Interviewer: What surface does the binder cover?

Designer: A mostly helical patch on an IclR family transcriptional regulator, including a short connecting loop. The structures and binding changes discussed here come from a computational model, not from observation.

Interviewer: Here is the target: MSKVITSTSGGRILRVLKALKGSSLSGRSNSELAKALDESPANINRALNTLIDEGLAQKLDNGRFALSVQVLQIAVAHSNEIARAQGRIDELNQRIIAGSR

And here is the starting antibody Fv, numbered sequentially along each chain: VH: EVQLQESGPSLVKPSQTLSLTCSVTGDSITSGDWSWIRKFPGNKLEYMGYIQDDGGTYYHPSLKSRISITRDTSKNQYYLQLNSVTTEDTATYYCASSMLSVWGAGTTVTVSS VL: DIVLTQSPATLSVTPGDSVSLSCRASQSVDIMLHWYQQKSHESPRLLIKYADTRESGIPSRFSGSGSGTDFTLSINSVETEDFGMYFCQQNMQPNDTFGGGTKLEIK

Folding the sequences together gives this model.
């Protein structure tokens, strides 16, 4: 064996999470996800239930599934970190300019 | 190319435990889900259950009290154990990959005294 | 359990004929209906998945249609290697079920 060992069921959950991208208003059904990912409806349902229990997906009023707000919170936290890092870079550049006078 | 092959006894006595092995080549059993299906005389197919990459299992409710599906990842094999068999368990047993896209050759098991 | 009823039980045809095999589910399985071929002394072979999607390597003369409860497998211009048993299978529920099969035989 020459490669990293991964979790098939964990990978399935993450692929379902990614497959909900772009469908936040209308959602996707279990059957649509099953076909898109070539997975059984039972496995898709288990993955969706896990995502919902972890707060990363939600079931819409129409019975379809979409990303939850927690996914946005994770992304915004990352964006805030990048903004802080850029601010540090900008500050360093200004200090360099000031010191070169 | 993924290949599956069943092995085990062809004759089992009533009340004994039926034990079958599925040997998988061409892929690791930790990369997917693996199923057992049986075909009764008269062409009736029955889905028995599966085992996932993490060892989680699903069993048909009518078999849940008698069935066990296990694996040995170092041998790349998974197993069927069916306890307390009767003549009604006489069938051809198949192992199969996720979504039943690849099937083993099948092994016929007769339950008879 | 979801019962799948296949008809006819036996279909006798001459090579070159076109045929349709029916599978009817006792309740909706959406598109989660799959078709298998099993020839004598062979294991089942997946033909069509998700009602209408041909598995890789399956000849284009095989096609599937339907959704919900009524499904059809069509074989356009039957060839001699096509004779055998055909099964439908649903996996909409965790308790997968199969139809009773249709035997395709030479007339």

What happens with VL M32L and VL Y50F?

Designer: Predicted binding is greatly improved. The starting design cannot be placed reliably on the target, but this variant can. VL L32, in CDR-L1, rests against target S31 and P41, while VL F50, in CDR-L2, lies across target A34, K35 and D38. Both plausibly offer nonpolar surface that fits there, though their contributions cannot be separated. This becomes the template, meaning the best design so far.

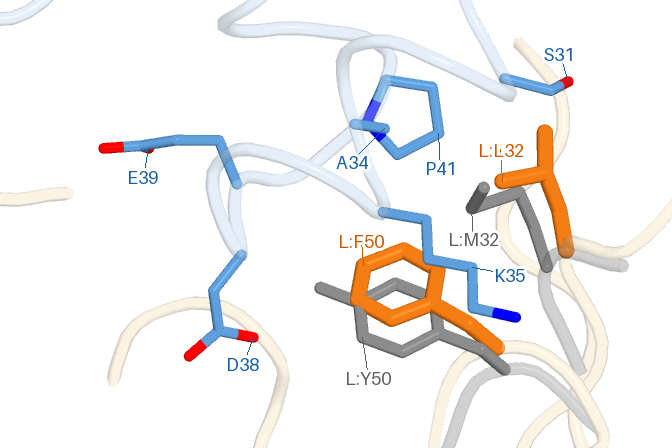
VL Y50F and M32L near target S31, A34, K35, D38 and P41, with old side chains gray, new ones orange and target residues blue. Each close-up shows one of several predicted models, with close polar atoms joined by dashes; the text follows the consensus of the predictions, so the two can differ.

Interviewer: What about VH D54Y with VH M99E?

Designer: Predicted binding is sharply reduced, and the placement becomes uncertain. VH D54 has no stable contact to lose, but VH M99, in CDR-H3, sits against target E39 and S40. A glutamate there may be repelled by the acidic loop. The template stays.

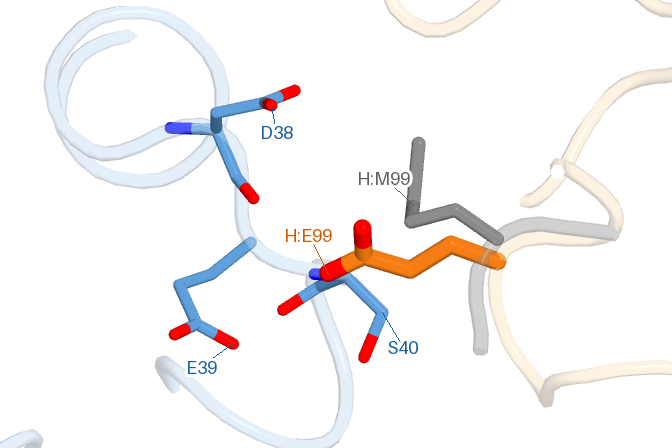
VH M99E, overlaid on the template's pose, beside target D38, E39 and S40.

Interviewer: And VL L32W with VL F50H?

Designer: Predicted binding is heavily reduced, with no dependable docking. Tryptophan may be too bulky for leucine's place against target S31 and P41, and histidine offers target A34 and K35 a smaller, more polar ring. Neither is kept.

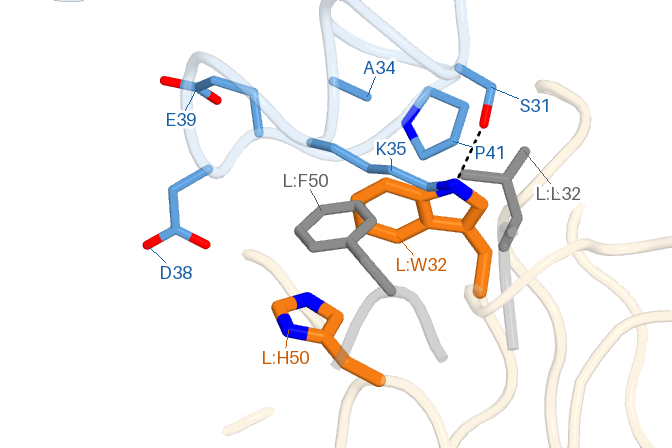
VL L32W and F50H near target S31, A34, K35, D38 and P41.

Interviewer: How do VH S98D and VL T53F fare?

Designer: Predicted binding is much reduced, and the model no longer settles on a complex. The original residues only graze target N43 and K35, respectively, so lost contacts explain little. Added charge near target E39, or added bulk, could be responsible. The template stands.

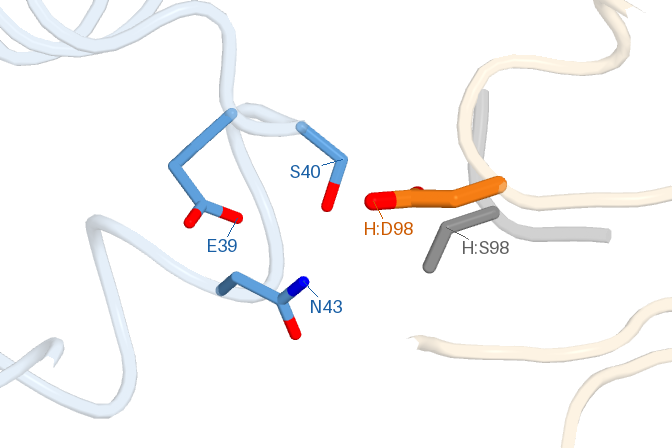
VH S98D with target E39, S40 and N43.

Interviewer: Suppose we combine VL F50Y and VL D52K.

Designer: That greatly reduces predicted binding and leaves the pose unresolved. VL D52 forms a salt bridge with target K35, and lysine would replace that attraction with like charges. The tyrosine may contribute too. Both are dropped.

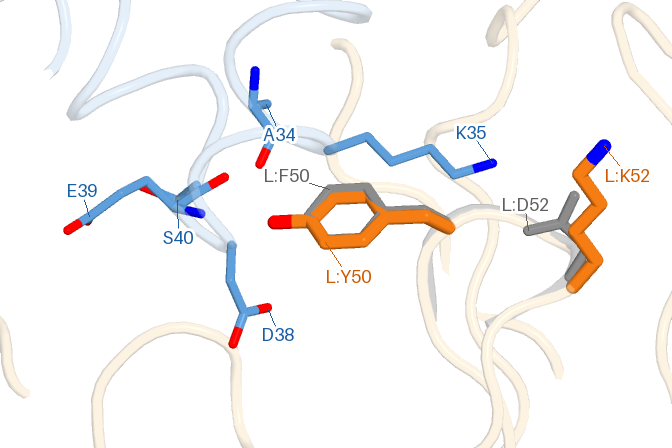
VL F50Y and D52K, overlaid on the template's pose, near target A34, K35 and D38.

Interviewer: What do VH D33K and VL K49S do?

Designer: Predicted binding is steeply reduced, without a trustworthy pose. In the template, VH D33 hydrogen-bonds to target N43, and VL K49, a framework residue, pairs with target D38. Lysine cannot accept a hydrogen bond as aspartate does, and serine has no charge, so both links are probably lost. The template remains.

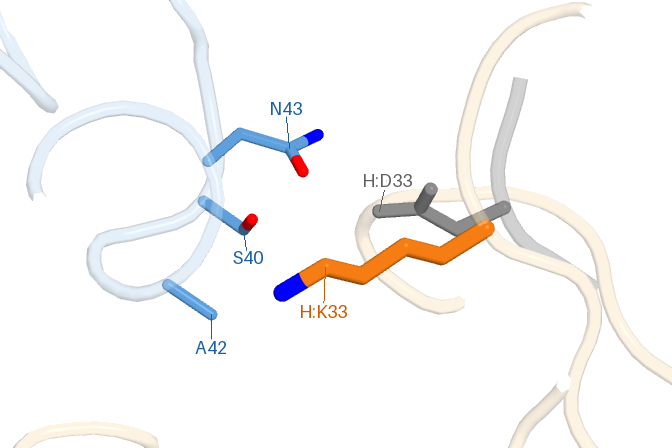
VH D33K, overlaid on the template's pose, near target S40, A42 and N43.

Interviewer: And VL F50Y paired with VL Q93T?

Designer: Predicted binding is reduced. The tyrosine preserves the ring's packing and adds hydrogen bonds to target D38 and the backbone of A34 and E39. However, VL Q93 lies against target A42 and N45 and hydrogen-bonds to N45 and the P41 backbone, and the shorter threonine keeps none of this. That loss may outweigh the gain, so the pair is set aside.

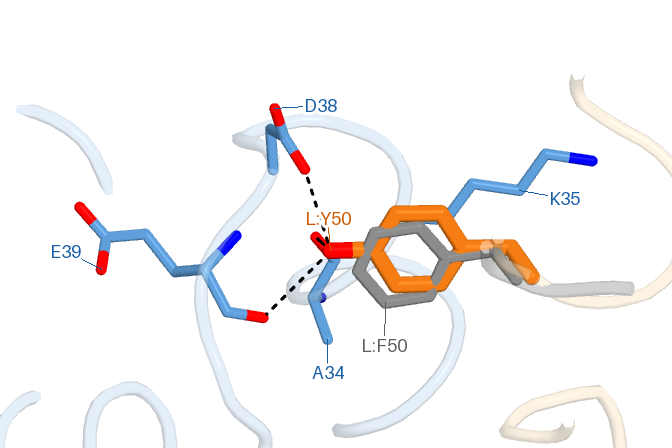
VL F50Y with target A34, K35, D38 and E39.

Interviewer: What about VH S31Y and M99N, together with VL F50Y and D52F?

Designer: Predicted binding is reduced by a wide margin, and the docking is unreliable. VH S31 only brushes target T8. The likelier costs are losing methionine's packing against target E39 and S40, and aspartate's charge opposite target K35. Nothing carries forward.

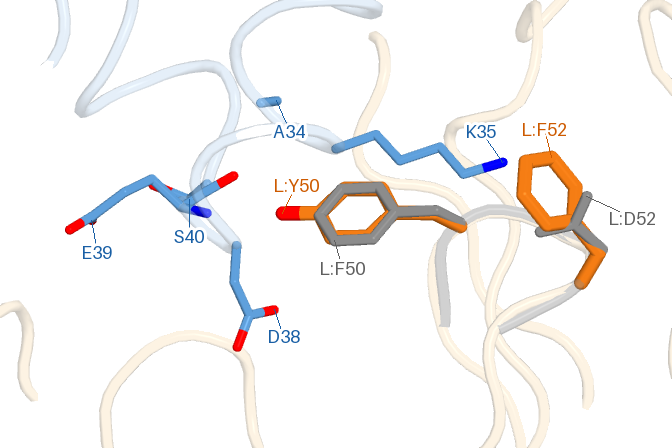
VL F50Y and D52F, overlaid on the template's pose, near target A34, K35 and D38.

Interviewer: Take VH S31Y, Y50H and D54S, plus VL L32V.

Designer: These reduce predicted binding. VH Y31 gains packing against target T8, VH H50 loses tyrosine's faint touch on target A42, and VH position 54 stays out of contact. VL V32 still meets target S31 and P41, perhaps less snugly. The contacts give no clear explanation, and the template holds.

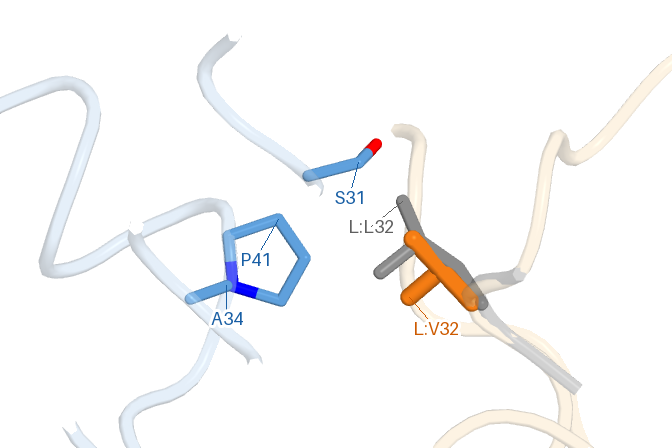
VL L32V with target S31, A34 and P41.

Interviewer: How about VH D54E and VL P94E?

Designer: Predicted binding is improved. Neither original residue holds a steady contact. VH E54, in CDR-H2, now lies against target S9 and hydrogen-bonds to it, presumably because glutamate reaches farther than aspartate. VL E94, in CDR-L3, lightly touches target A42 and R46, bringing negative charge near an arginine. The template takes both.

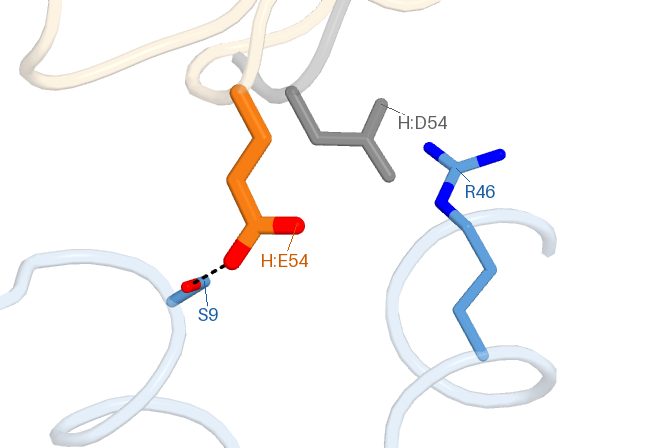
VH D54E with target S9 and R46.

Interviewer: And VH I29V and S101K, with VL M92E and D96Q?

Designer: Together they improve predicted binding, and all are carried forward. VH K101 forms a salt bridge with target D38, where serine makes no lasting contact. The other substituted positions stay clear of the target, although VL E94 now settles against target A42. The salt bridge is the most visible explanation, but indirect effects on the loops could also matter.

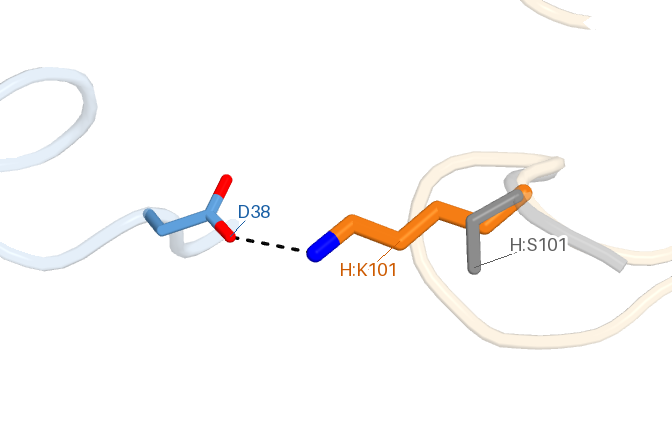
VH S101K with target D38.

Interviewer: What comes of VH D53E, M99Q and K101Y, plus VL I31Y?

Designer: Predicted binding is reduced, despite several new contacts. VH E53 keeps the salt bridge to target R12 and reaches T8 and S9. VH Q99 adds hydrogen bonds to the backbone of target D38 and S40, and VL Y31 to that of target S31 and E32.

Against that, VH Y101 trades the salt bridge with target D38 for a hydrogen bond and packing. VH D33 also lets go of target N43, and VH E54 of target S9. The new contacts apparently fail to compensate, so the template is retained.

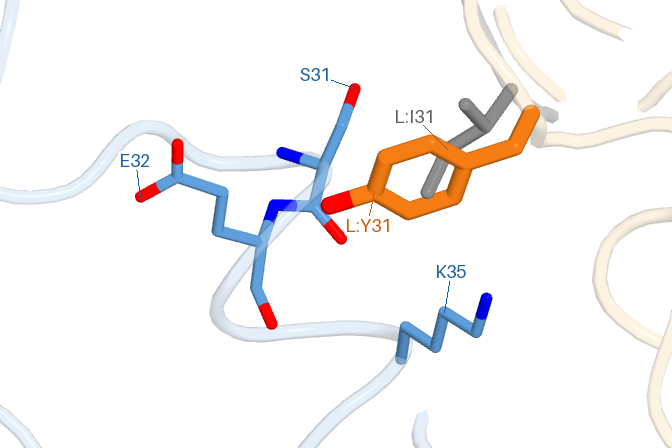
VL I31Y with target S31, E32 and K35.

Interviewer: What about VH K101E and VL E94Y?

Designer: This variant has reduced predicted binding. VH E101 loses the salt bridge to target D38, as like charges would suggest. In the template, VL E94 pairs with target R46. Tyrosine gives that up, though it stays against target A42 and hydrogen-bonds to N45. VH Y50 also loses its hydrogen bond to target R46. The template keeps its charged residues.

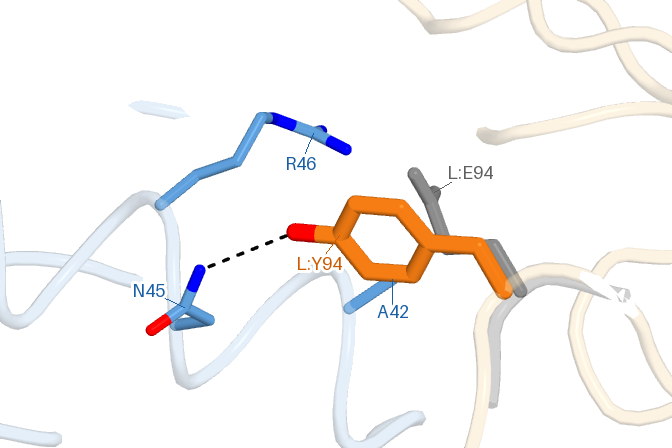
VL E94Y with target A42, N45 and R46.

Interviewer: And VL I31T with VL N91Y?

Designer: The reduction in predicted binding is large. VL I31 nestles against target S31 and K35, whereas threonine just skims K35. VL Y91 extends asparagine's contact with target P41 to include S40, but VL E94 loses its packing on target A42. The larger ring may nudge CDR-L3 out of place. Neither is adopted.

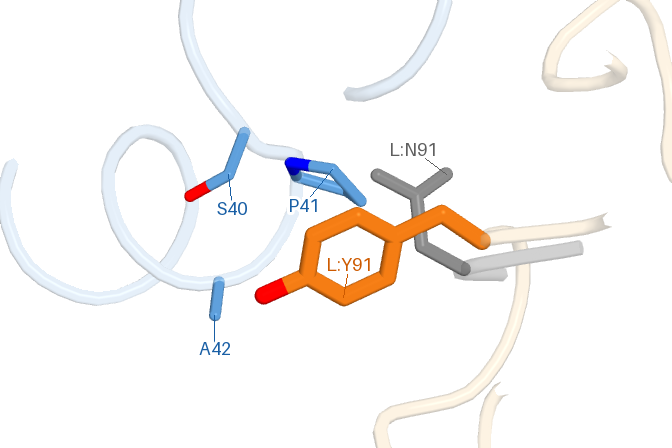
VL N91Y with target S40, P41 and A42.

Interviewer: What do VH E54D and VL D52S give?

Designer: Reduced predicted binding. The shorter VH D54 no longer reaches target S9, and VL S52 has only a glancing contact with target K35 in place of the salt bridge. Either loss could account for it, and the template is unaltered.

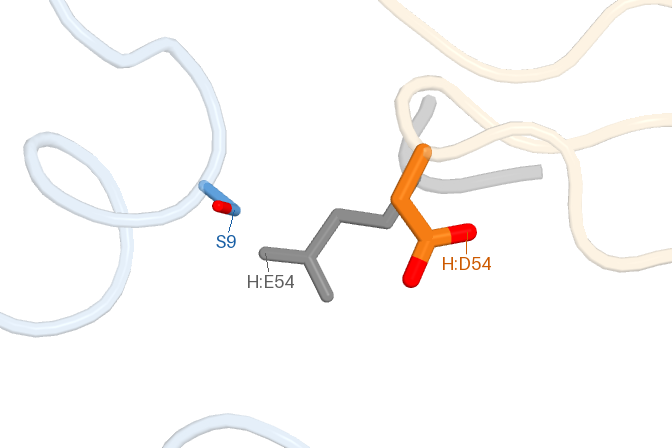
VH E54D with target S9.

Interviewer: And VH D53S with VL F50Q?

Designer: Predicted binding is reduced. VH S53 touches target T8 but forfeits the salt bridge to R12. VL Q50 meets only target K35, while phenylalanine's broad face also covers A34 and D38. These substitutions are left behind.

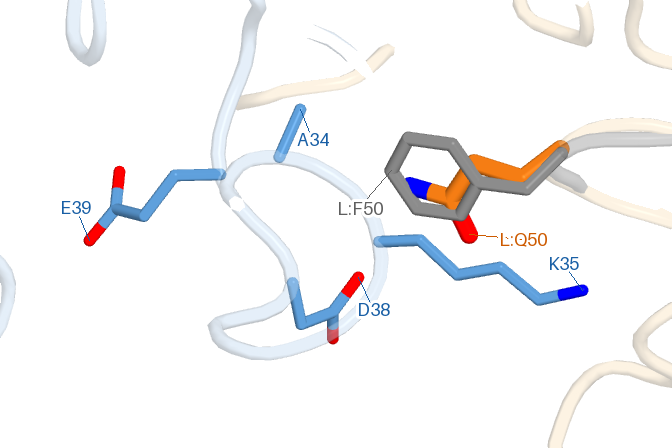
VL F50Q with target A34, K35, D38 and E39.

Interviewer: Which design is best overall?

Designer: The template carrying VH I29V, D54E and S101K, with VL M32L, Y50F, M92E, P94E and D96Q. Its predicted binding is greatly improved over the start, although confidence in the modelled interface is only moderate.

Its sequence is: VH: EVQLQESGPSLVKPSQTLSLTCSVTGDSVTSGDWSWIRKFPGNKLEYMGYIQDEGGTYYHPSLKSRISITRDTSKNQYYLQLNSVTTEDTATYYCASSMLKVWGAGTTVTVSS VL: DIVLTQSPATLSVTPGDSVSLSCRASQSVDILLHWYQQKSHESPRLLIKFADTRESGIPSRFSGSGSGTDFTLSINSVETEDFGMYFCQQNEQENQTFGGGTKLEIK

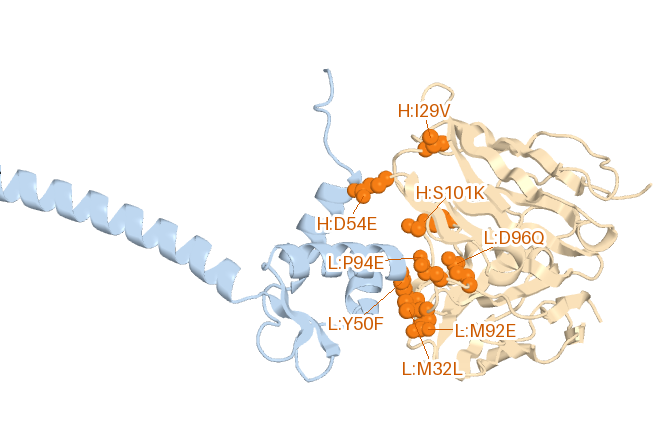
The whole final complex, with the target pale blue, the binder pale orange and side chains that differ from the start as orange spheres.

Interviewer: So what does this target want from a binder?

Designer: The predictions favor matched charges around nonpolar packing. Acidic VH D53 faces target R12, VH D33 and VL E94 face R46, and VL D52 faces K35. Lysines at VL 49 and VH 101 meet target D38, and glutamate at VH 54 reaches target S9.

For packing, they favor VL I31 and L32 around target S31, phenylalanine at VL 50 over target A34 and K35, and VH M99 against target E39 and S40. Compact VL N91 sits against target P41.

They disfavor reversing or removing the paired charges, adding acid beside target D38 and E39, and placing large rings at VL 32 or 91. Extra hydrogen bonds do not appear to make up for displaced contacts. Because the substitutions always come in groups, each single-position preference remains an inference.